Target, small ribosomal subunit protein bS6 (Bacteroidota/Chlorobiota group): MSKKEHKYYETTFIVDSIYEDERVDTIVNKYSNFFKKNEGEVLKTEKWGRRKLAYPIKKKATGSYVSIEFTADPSVISKLERAYHLDDDILRFLTVSFDKKTLEERNAYLVKKEQIMKEREAAAQLLQQQQSAEADKVAEATTTEKQD

Starting design, an 85-residue minibinder: GEPDFEFKIQDPELMLLVGLRNFKFLIEEKEGLSEEEIEKIIKELAKLILEKGKEQEGKPVIKIRLSREEMEELIKKAKERVKNQ

Computed backbone of the complex, before any changes:
């Protein structure tokens, strides 16, 4: 009753990069509804945009990547694989399972990396501002000396 | 023992490289690796994981199950391969 055997998953699929955002969203909604229909829960959806493929898939050199994080009973994964196999819009896919502890570790790492990136960007912007301000001081001082 | 990670993969070489980015936290592990070093290790790790599923070659979907310990062992081996390049 309170115990649920839902596990954490991330599924990633590739669709044709020629598809516009509306068509990609329709495909995303199809699989979001698939998870809801099978008593799963979508936690996060990411559209990665167009990526060059390492090699052509069905004569296509680029693809659009979508990742969906969700929870579901493990039995849903076989149903998902069948749905992908029958769906001509899905060029390739990968589904990975996580236990809760591992997912928390990954998410903590991602948060930490995002904070580091923000701090580096802020430091770079501050350095650029300091260099511009120092250049202005040098130029201003040089101009003042020449006028006198 | 019990699997902590399960990969179900169509076209395993390409998709595994994508999926393994989720495991950067295990690869870096406070070593301060650059993104380039992590990418090289991911490529070698993918090869090692595919070796685990080699008997499934030719199937439309390959299923690979790894314990945390097995994954960490493969990561160590991948790091050694990159170091020796």
């Amino acid at each position: 009753m309170s115990k649920k055997e839902h596990k954490y998953y991330e599924t990633t699929f590739i669709v044709d990069s020629i598809y516009e955002d509306e068509r990609v969203d329709t495909i995303v909604n199809k699989y979001s509804n698939f998870f809801k229909k099978n008593e799963g829960e979508v936690l996060k959806t990411e559209k990665w945009g167009r990526r060059k493929l390492a090699y052509p898939i069905k004569k296509k050199a680029t693809g659009s990547y979508v990742s969906i994080e969700f929870t579901a009973d493990p039995s849903v994964i076989s149903k998902l694989e069948r749905a992908y196999h029958l769906d001509d819009d899905i060029l390739r896919f990968l589904t990975v399972s996580f236990d809760k502890k591992t997912l928390e570790e990954r998410n903590a790492y991602l948060v930490k990396k995002e904070q580091i990136m923000k701090e580096r960007e802020a430091a770079a912007q501050l350095l650029q501002q300091q260099q511009s301000a120092e250049a202005d001081k040098v130029a201003e001082a040089t101009t003042t000396e020449k006028q006198d | 023992g019990e699997p902590d990670f399960e990969f179900k993969i169509q076209d395993p070489e390409l998709m595994l490289l994508v999926g393994l980015r989720n495991f950067k936290f295990l690869i870096e592990e406070k070593e301060g690796l650059s993104e380039e070093e992590i990418e090289k290790i991911i490529k070698e790790l993918a090869k090692l994981i595919l070796e685990k599923g080699k008997e499934q070659e030719g199937k439309p979907v390959i299923k690979i199950r790894l314990s945390r310990e097995e994954m960490e062992e493969l990561i160590k081996k991948a790091k050694e391969r990159v170091k020796n390049q």

The site comprised the target's β-sheet and adjoining helices. The binder's first strand and following loop paired with the target strand from Phe93 to Ser97. Its first helix lay across the sheet, over target Ile14, Trp48, Tyr65, Leu94, Val96 and Phe98, and reached the target helix bearing Thr102, Glu105, Arg106 and Tyr109.

All structures and binding effects were computed, not measured. Each variant was made by substitution in the best binder so far, termed the reference, and compared with it.

## Variant 1

In p.Ile9Ser + p.Glu28Phe, the replaced strand isoleucine had touched target Leu94, while the helical glutamate had hydrogen-bonded to target Tyr109 and paired with Lys113. The modelled complex appeared about as stable as the reference, which was kept. Ser9 and Phe28 still touched Leu94 and Tyr109, respectively. Ser9 gained a hydrogen bond to the target Phe93 backbone as binder Gln10 lost one, so gains may have balanced losses.

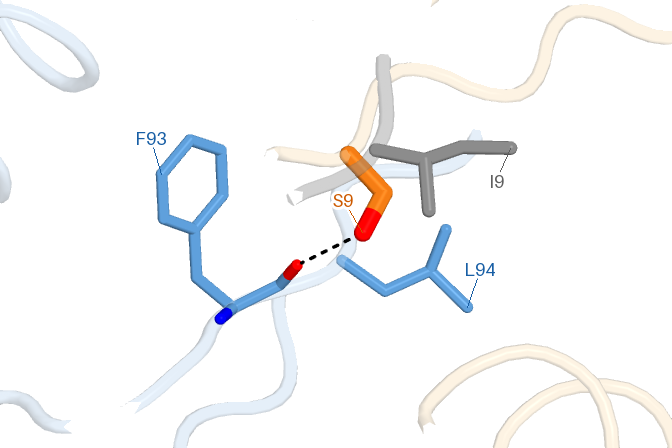
Substitution p.Ile9Ser, with the old side chain gray, the new one orange, and target Phe93 and Leu94 blue. Each close-up shows one of several predicted models, with close polar atoms joined by dashes; the text goes by what most predictions agree on, which may be fewer bonds.

## Variant 2

Substitution p.Phe5Val shortened a first-strand residue that had rested against target Thr102. With it in place, predicted engagement of the target was worse than for the reference. Val5 found no stable partner and the binder shifted, suggesting that the ring had helped seat this end of the strand.

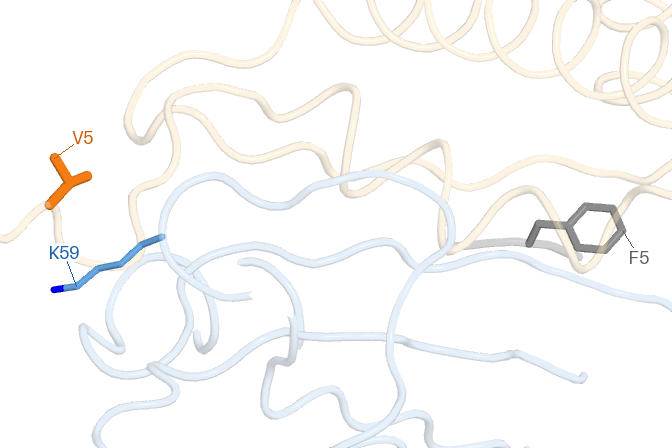
Substitution p.Phe5Val with target Lys59, the old binder overlaid on the new pose.

## Variant 3

The pair p.Leu14Trp + p.Val18Arg altered the first helix, where Leu14 had touched target Ile57, and Val18 target Trp48 and Tyr65. The result was predicted to be a weaker binder than the reference. Trp14 reached target Arg51, Leu53, Ala54 and Tyr65, while Arg18 lay against Trp48 near the positive Arg51. Bulk or repulsion may explain why the binder moved and lost a strand-pairing hydrogen bond.

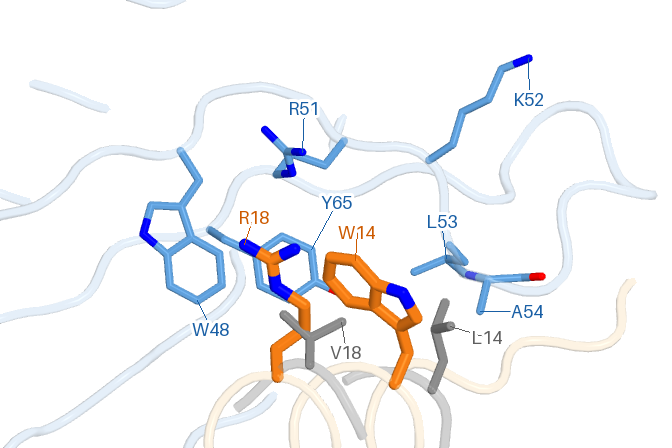
Substitutions p.Leu14Trp + p.Val18Arg with target Trp48, Arg51, Leu53, Ala54 and Tyr65, the old binder overlaid on the new pose.

## Variant 4

Three polar residues changed in p.Lys8Ala + p.Asn22Lys + p.Arg68Met. Lys8 and Arg68 had formed salt bridges with target Glu81 and Glu105, respectively, and Asn22 had hydrogen-bonded to target Glu10 and Arg106. Assessed against the target, the variant showed a predicted loss in affinity. Its placement was too uncertain to assign contacts, although removing two salt bridges was a plausible cause.

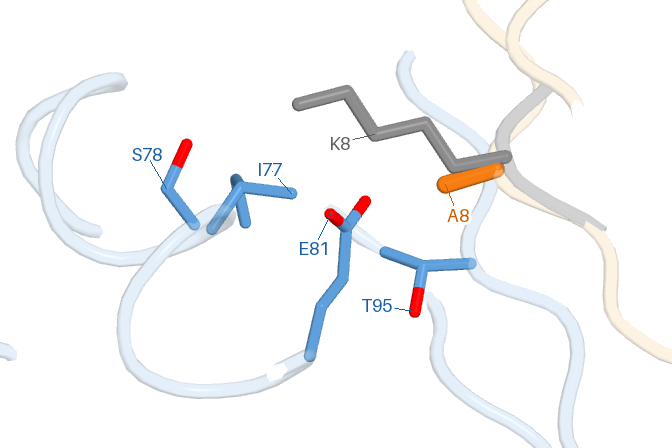
Substitution p.Lys8Ala with target Ile77, Ser78, Glu81 and Thr95.

## Variant 5

Substitution p.Phe23Leu removed a first-helix ring that had covered target Val96 and Phe98. The modelled complex appeared less stable than the reference. Leu23 reached only Phe98, and binder Glu6 and Asn22 each lost a hydrogen bond. In this background, the smaller side chain probably loosened the fit.

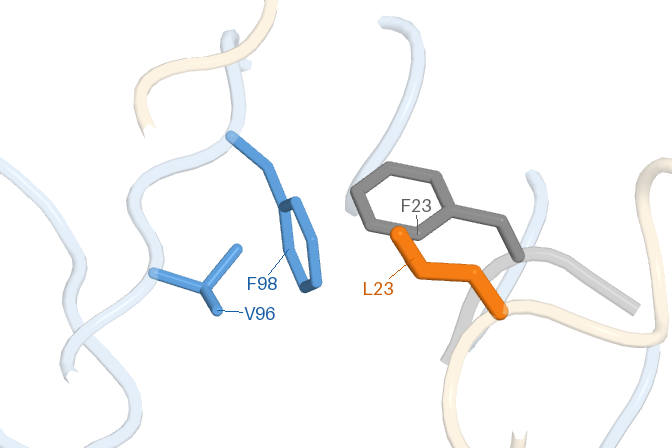
Substitution p.Phe23Leu with target Val96 and Phe98.

## Variant 6

Substitution p.Val18Asn put a polar amide where valine had met target Trp48 and Tyr65. The target was predicted to be engaged far better, and this variant became the reference. Asn18 only grazed target Thr12, but binder Leu14 gained target Ile14 and Tyr65, and binder Gln10 gained a hydrogen bond to the target Phe93 backbone. The benefit was probably indirect, with neighbouring residues settling more closely onto the sheet.

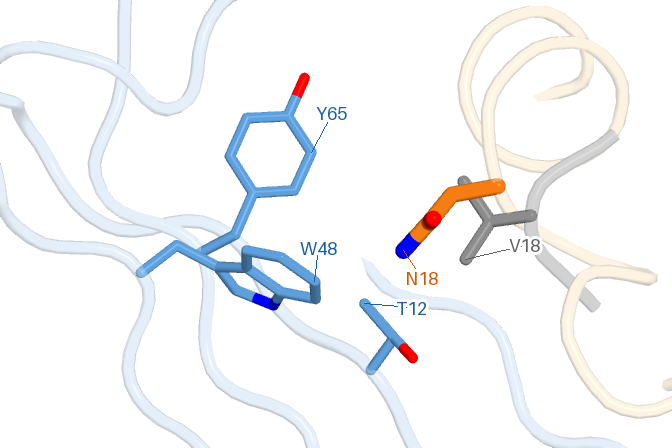
Substitution p.Val18Asn with target Thr12, Trp48 and Tyr65.

## Variant 7

Substitution p.Asn22Ile replaced a first-helix amide that had hydrogen-bonded to target Glu10 and touched Arg106. This binder was expected to be far weaker than the reference. Ile22 contacted target Glu10, Phe98 and Arg106, but its side chain could not donate a hydrogen bond. Covering the carboxylate with hydrocarbon probably carried a cost that nothing here offset.

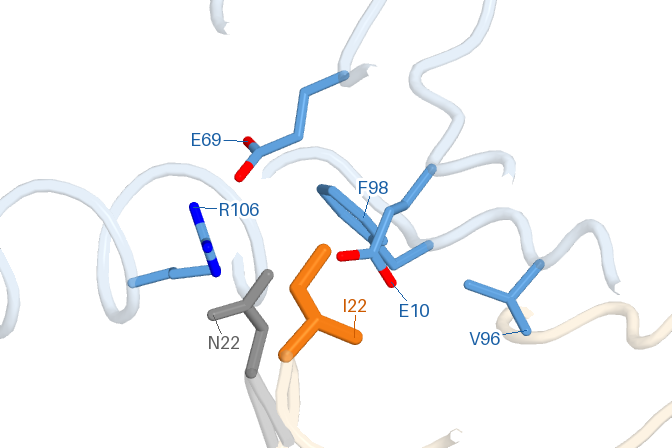
Substitution p.Asn22Ile with target Glu10, Phe98 and Arg106.

## Variant 8

Substitution p.Leu14Phe enlarged a residue by then nestled among target Thr12, Ile14, Tyr65, Arg92, Phe93 and Leu94. The variant registered a large loss in predicted affinity. The ring kept target Ile14 and Tyr65 but exchanged the rest for Leu53 and Ala54, suggesting that it was too bulky for the hollow leucine had filled.

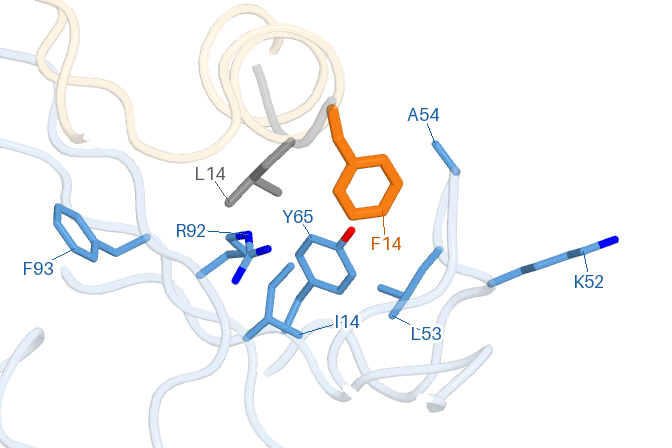
Substitution p.Leu14Phe with target Ile14, Leu53, Ala54 and Tyr65.

## Variant 9

Two loop residues changed in p.Gln10Ser + p.Val61Ile. Both had touched target Phe93, and Gln10 had also lain against target Arg92. Predicted engagement was worse than for the reference. Ser10 preserved the hydrogen bonds to the Phe93 backbone but lost Arg92, while Ile61 gained packing against target Glu81 as binder Lys8 lost it. Either loss could have contributed.

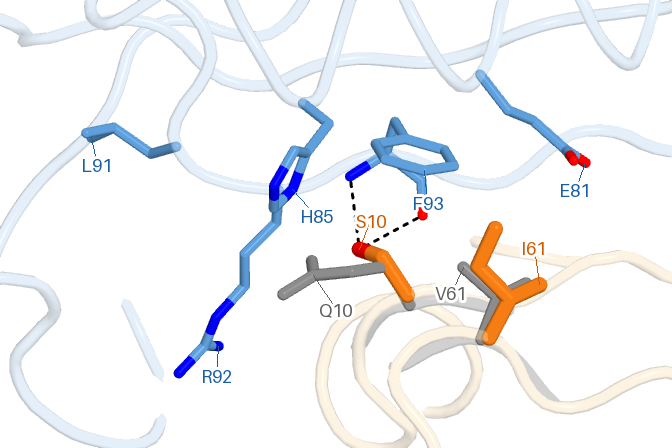
Substitutions p.Gln10Ser + p.Val61Ile with target Glu81, Arg92 and Phe93.

## Variant 10

In p.Leu14Ile + p.Met15Leu, the original leucine had filled the hollow beside target Tyr65, and the methionine had touched target Leu94. The binder was predicted to be weaker than the reference. Leu15 kept Leu94, whereas Ile14 lost Tyr65. Branching nearer the backbone may have fitted less well, although neither substitution was tested alone.

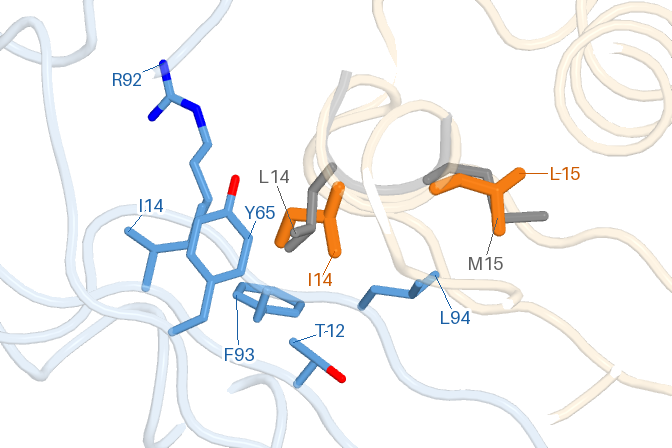
Substitutions p.Leu14Ile + p.Met15Leu with target Ile14, Tyr65 and Leu94.

## Variant 11

The pair p.Asp11Glu + p.Asn18Val lengthened a loop residue salt-bridged to target Arg92 and reverted the asparagine near target Thr12. A large loss in affinity was computed. Glu11 kept the salt bridge and Val18 regained target Trp48 and Tyr65, but binder Leu14 lost target Ile14, and binder Gln10 lost a hydrogen bond. This mirrored variant 6, making the reversion the likelier cause.

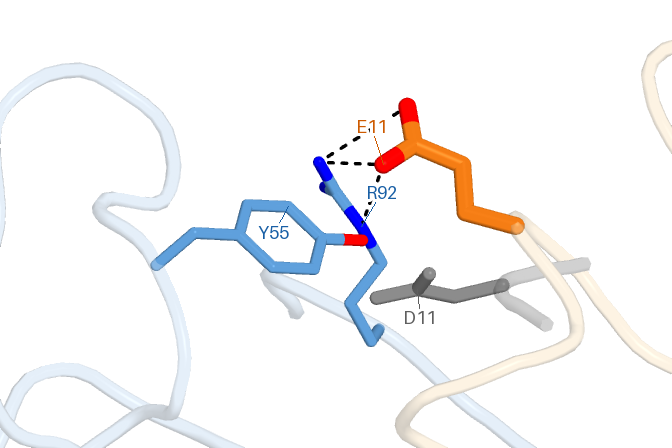
Substitution p.Asp11Glu with target Tyr55 and Arg92.

## Variant 12

Two first-helix rings were removed in p.Phe23Val + p.Phe25Pro. Phe23 had covered target Val96 and Phe98, and Phe25 target Thr102, Glu105, Arg106 and Tyr109. The modelled complex appeared far less stable than the reference. Val23 retained only Phe98, and Pro25 only Arg106 and Tyr109. Reduced packing was a likely cause, and proline, lacking a backbone NH, may also have strained the helix.

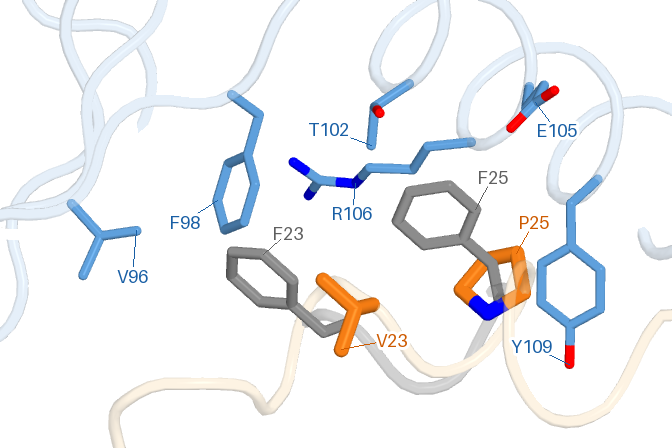
Substitutions p.Phe23Val + p.Phe25Pro with target Val96, Phe98, Thr102, Glu105, Arg106 and Tyr109.

## Variant 13

Substitution p.Asn22Leu replaced the amide that had bonded to target Glu10 and touched Arg106. The target was predicted to be engaged far worse than by the reference. Leu22 merely brushed target Val96 and Phe98, and binder Lys8 lost its salt bridge. Polar interactions had apparently been surrendered for little packing.

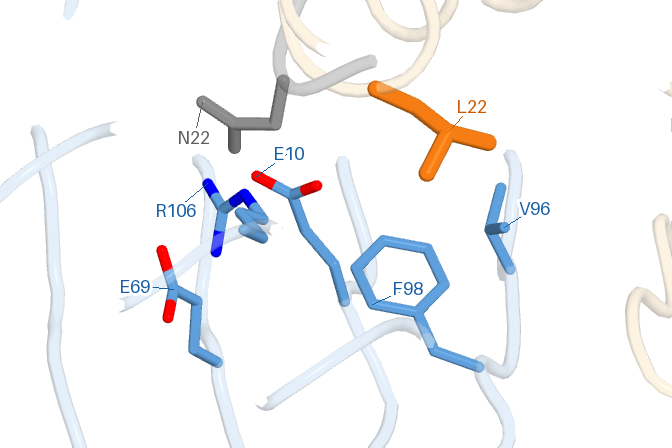
Substitution p.Asn22Leu with target Glu10, Val96, Phe98 and Arg106.

## Variant 14

Substitution p.Glu28Tyr changed the glutamate that had lain against target Tyr109 and hydrogen-bonded to it. This binder was expected to be weaker than the reference. Tyr28 kept the contact without the bond, and binder Lys8 lost its salt bridge. Because phenylalanine had been tolerated here in variant 1, the missing hydrogen bond was an incomplete explanation.

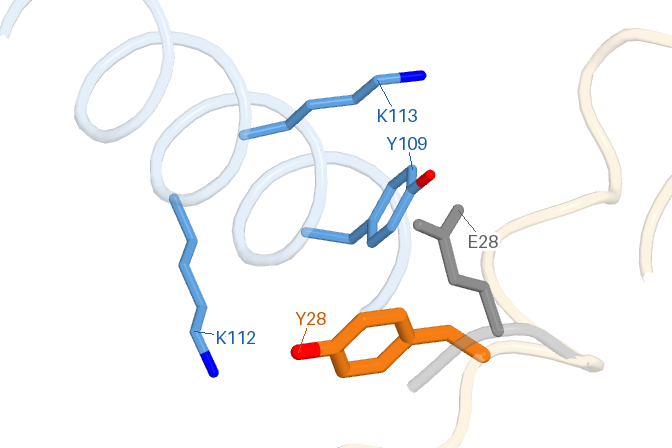
Substitution p.Glu28Tyr with target Tyr109, Lys112 and Lys113.

## Variant 15

In p.Lys8Arg + p.Asn22Ile, the strand lysine had paired with target Glu81 and, through its backbone, Thr95, while the asparagine had bonded to target Glu10. The variant showed a predicted gain in affinity and became the reference. Arg8 kept both interactions and added packing against target Ile77 and Thr95. Ile22 touched target Glu10, Val96, Phe98 and Arg106, its backbone bonding to Arg106. Only Arg8 distinguished this design from variant 7, so its broader contact probably made Ile22 viable, though arginine was not tested alongside Asn22.

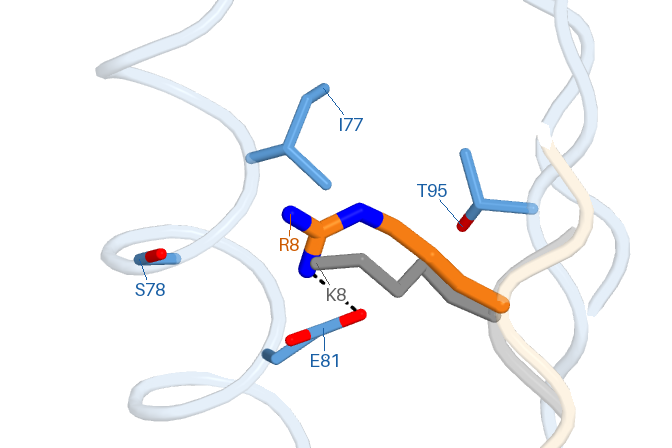
Substitution p.Lys8Arg with target Ile77, Ser78, Glu81 and Thr95.

## Variant 16

The pair p.Gln10Met + p.Glu13Ile made two positions hydrophobic. Gln10 had contacted target Arg92 and Phe93, and Glu13, in the first helix, target Tyr55. The modelled complex appeared less stable than the reference. Met10 added target His85 and Ile13 added target Ala54, but the Gln10 side-chain hydrogen bond disappeared, as did the links from binder Arg21 to target Glu10, Glu46 and Ser67. These polar losses probably outweighed the extra packing.

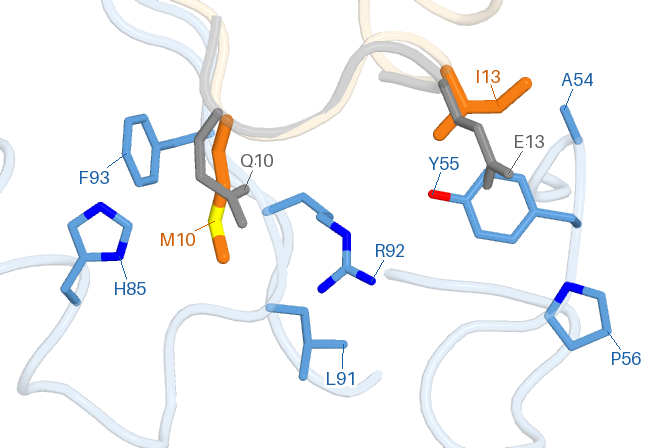
Substitutions p.Gln10Met + p.Glu13Ile with target Ala54, Tyr55, His85, Arg92 and Phe93.

## Variant 17

Of the residues replaced in p.Gln10Ser + p.Lys63Arg + p.Glu72Asp, only Gln10 had consistently touched the target, at Arg92 and Phe93. Predicted engagement was about as good as for the reference, which was retained. Ser10 kept both hydrogen bonds to Phe93, which may have sufficed here. Arg63 in the second strand and Asp72 in the third helix stayed outside the interface.

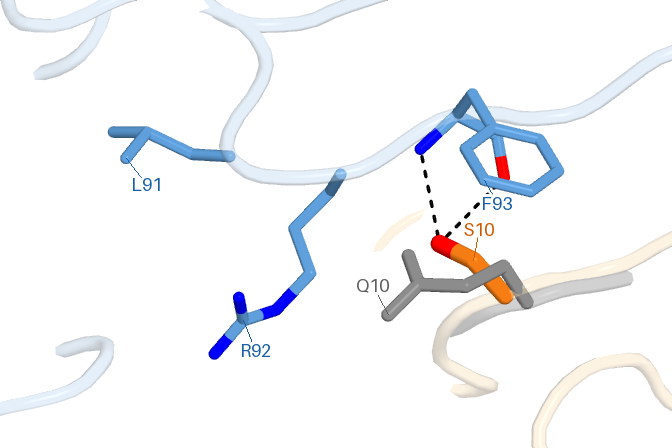
Substitution p.Gln10Ser with target Leu91, Arg92 and Phe93.

## Variant 18

Before p.Phe23Leu + p.Val61Ile + p.Lys79Ile, Phe23 had touched target Val96 and Phe98, Val61 had touched target Glu81 and Phe93, and third-helix Lys79 had made no lasting target contact. The binder was predicted to be stronger and became the reference. Leu23 lost Val96, Ile61 kept both partners, and Ile79 stayed clear of the target. Binder Asp11, Glu13 and Ile22 gained contacts with target Tyr55, Ala54 and Glu69, respectively, while others were lost. The contacts did not clearly explain the gain, and Leu23 and Ile61 had each appeared in poorer variants.

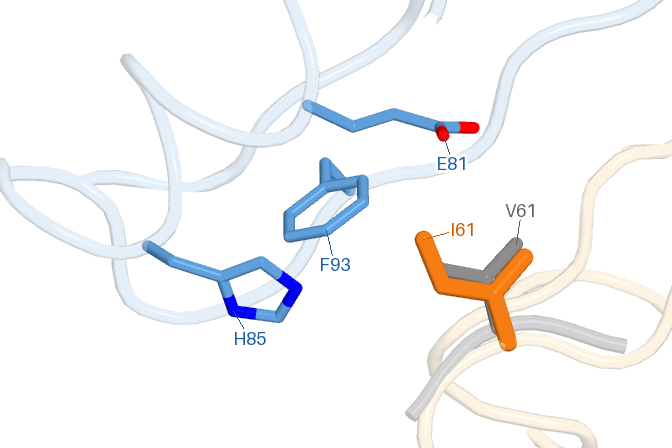
Substitution p.Val61Ile with target Glu81, His85 and Phe93.

## Variant 19

Two charges were removed in p.Glu29Met + p.Arg68Gln. First-helix Glu29 had touched target Tyr109 near the like-charged Glu105, and third-helix Arg68 had bonded to target Thr102 and paired with Glu105. A loss in affinity was computed relative to the reference. Met29 kept Tyr109, but Gln68 only skimmed Thr102. Losing the arginine's interactions probably cost more than any relief from repulsion returned.

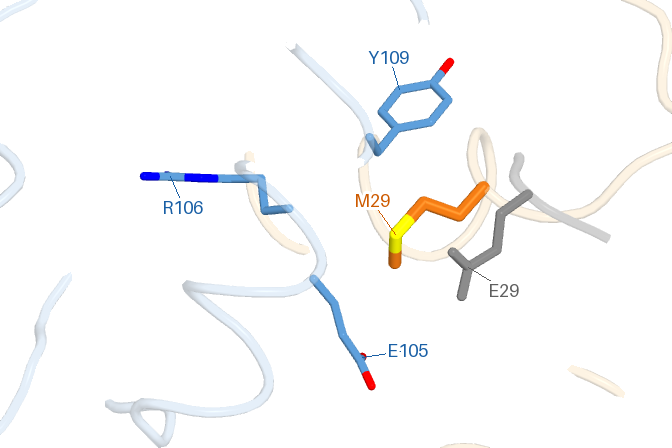
Substitution p.Glu29Met with target Glu105, Arg106 and Tyr109.

## Final design and target preferences

Variant 18 was the best overall and was predicted to bind far better than the starting design. It carried p.Lys8Arg + p.Val18Asn + p.Asn22Ile + p.Phe23Leu + p.Val61Ile + p.Lys79Ile.

Final sequence: GEPDFEFRIQDPELMLLNGLRILKFLIEEKEGLSEEEIEKIIKELAKLILEKGKEQEGKPIIKIRLSREEMEELIKKAIERVKNQ

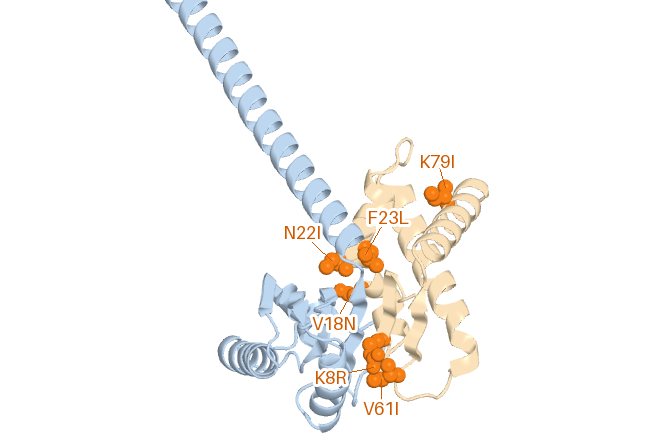
The final complex, with the target pale blue, the binder pale orange, and side chains differing from the start as orange spheres.

The predictions favored a binder strand paired along the target sheet, with a large ring at position 5 and arginine at 8 facing target Ile77 and Glu81. In the following loop, they favored a polar side chain at 10 able to bond to the target Phe93 backbone. Along the first helix, they preferred leucine at 14 in the hollow beside target Tyr65, and asparagine over valine at 18. The best design also retained Phe25 and Glu28 against the target helix, and complementary charges: binder Asp11 with target Arg92, binder Arg21 with target Glu10 and Glu46, and binder Arg68 with target Glu105.

The predictions disfavored variants with aromatic bulk at 14, valine at 5, valine at 23 together with proline at 25, or no positive charge at 68. Positions 22 and 23, over target Phe98, depended on context: isoleucine at 22 was favored only alongside Arg8, and leucine at 23 only in the final combination.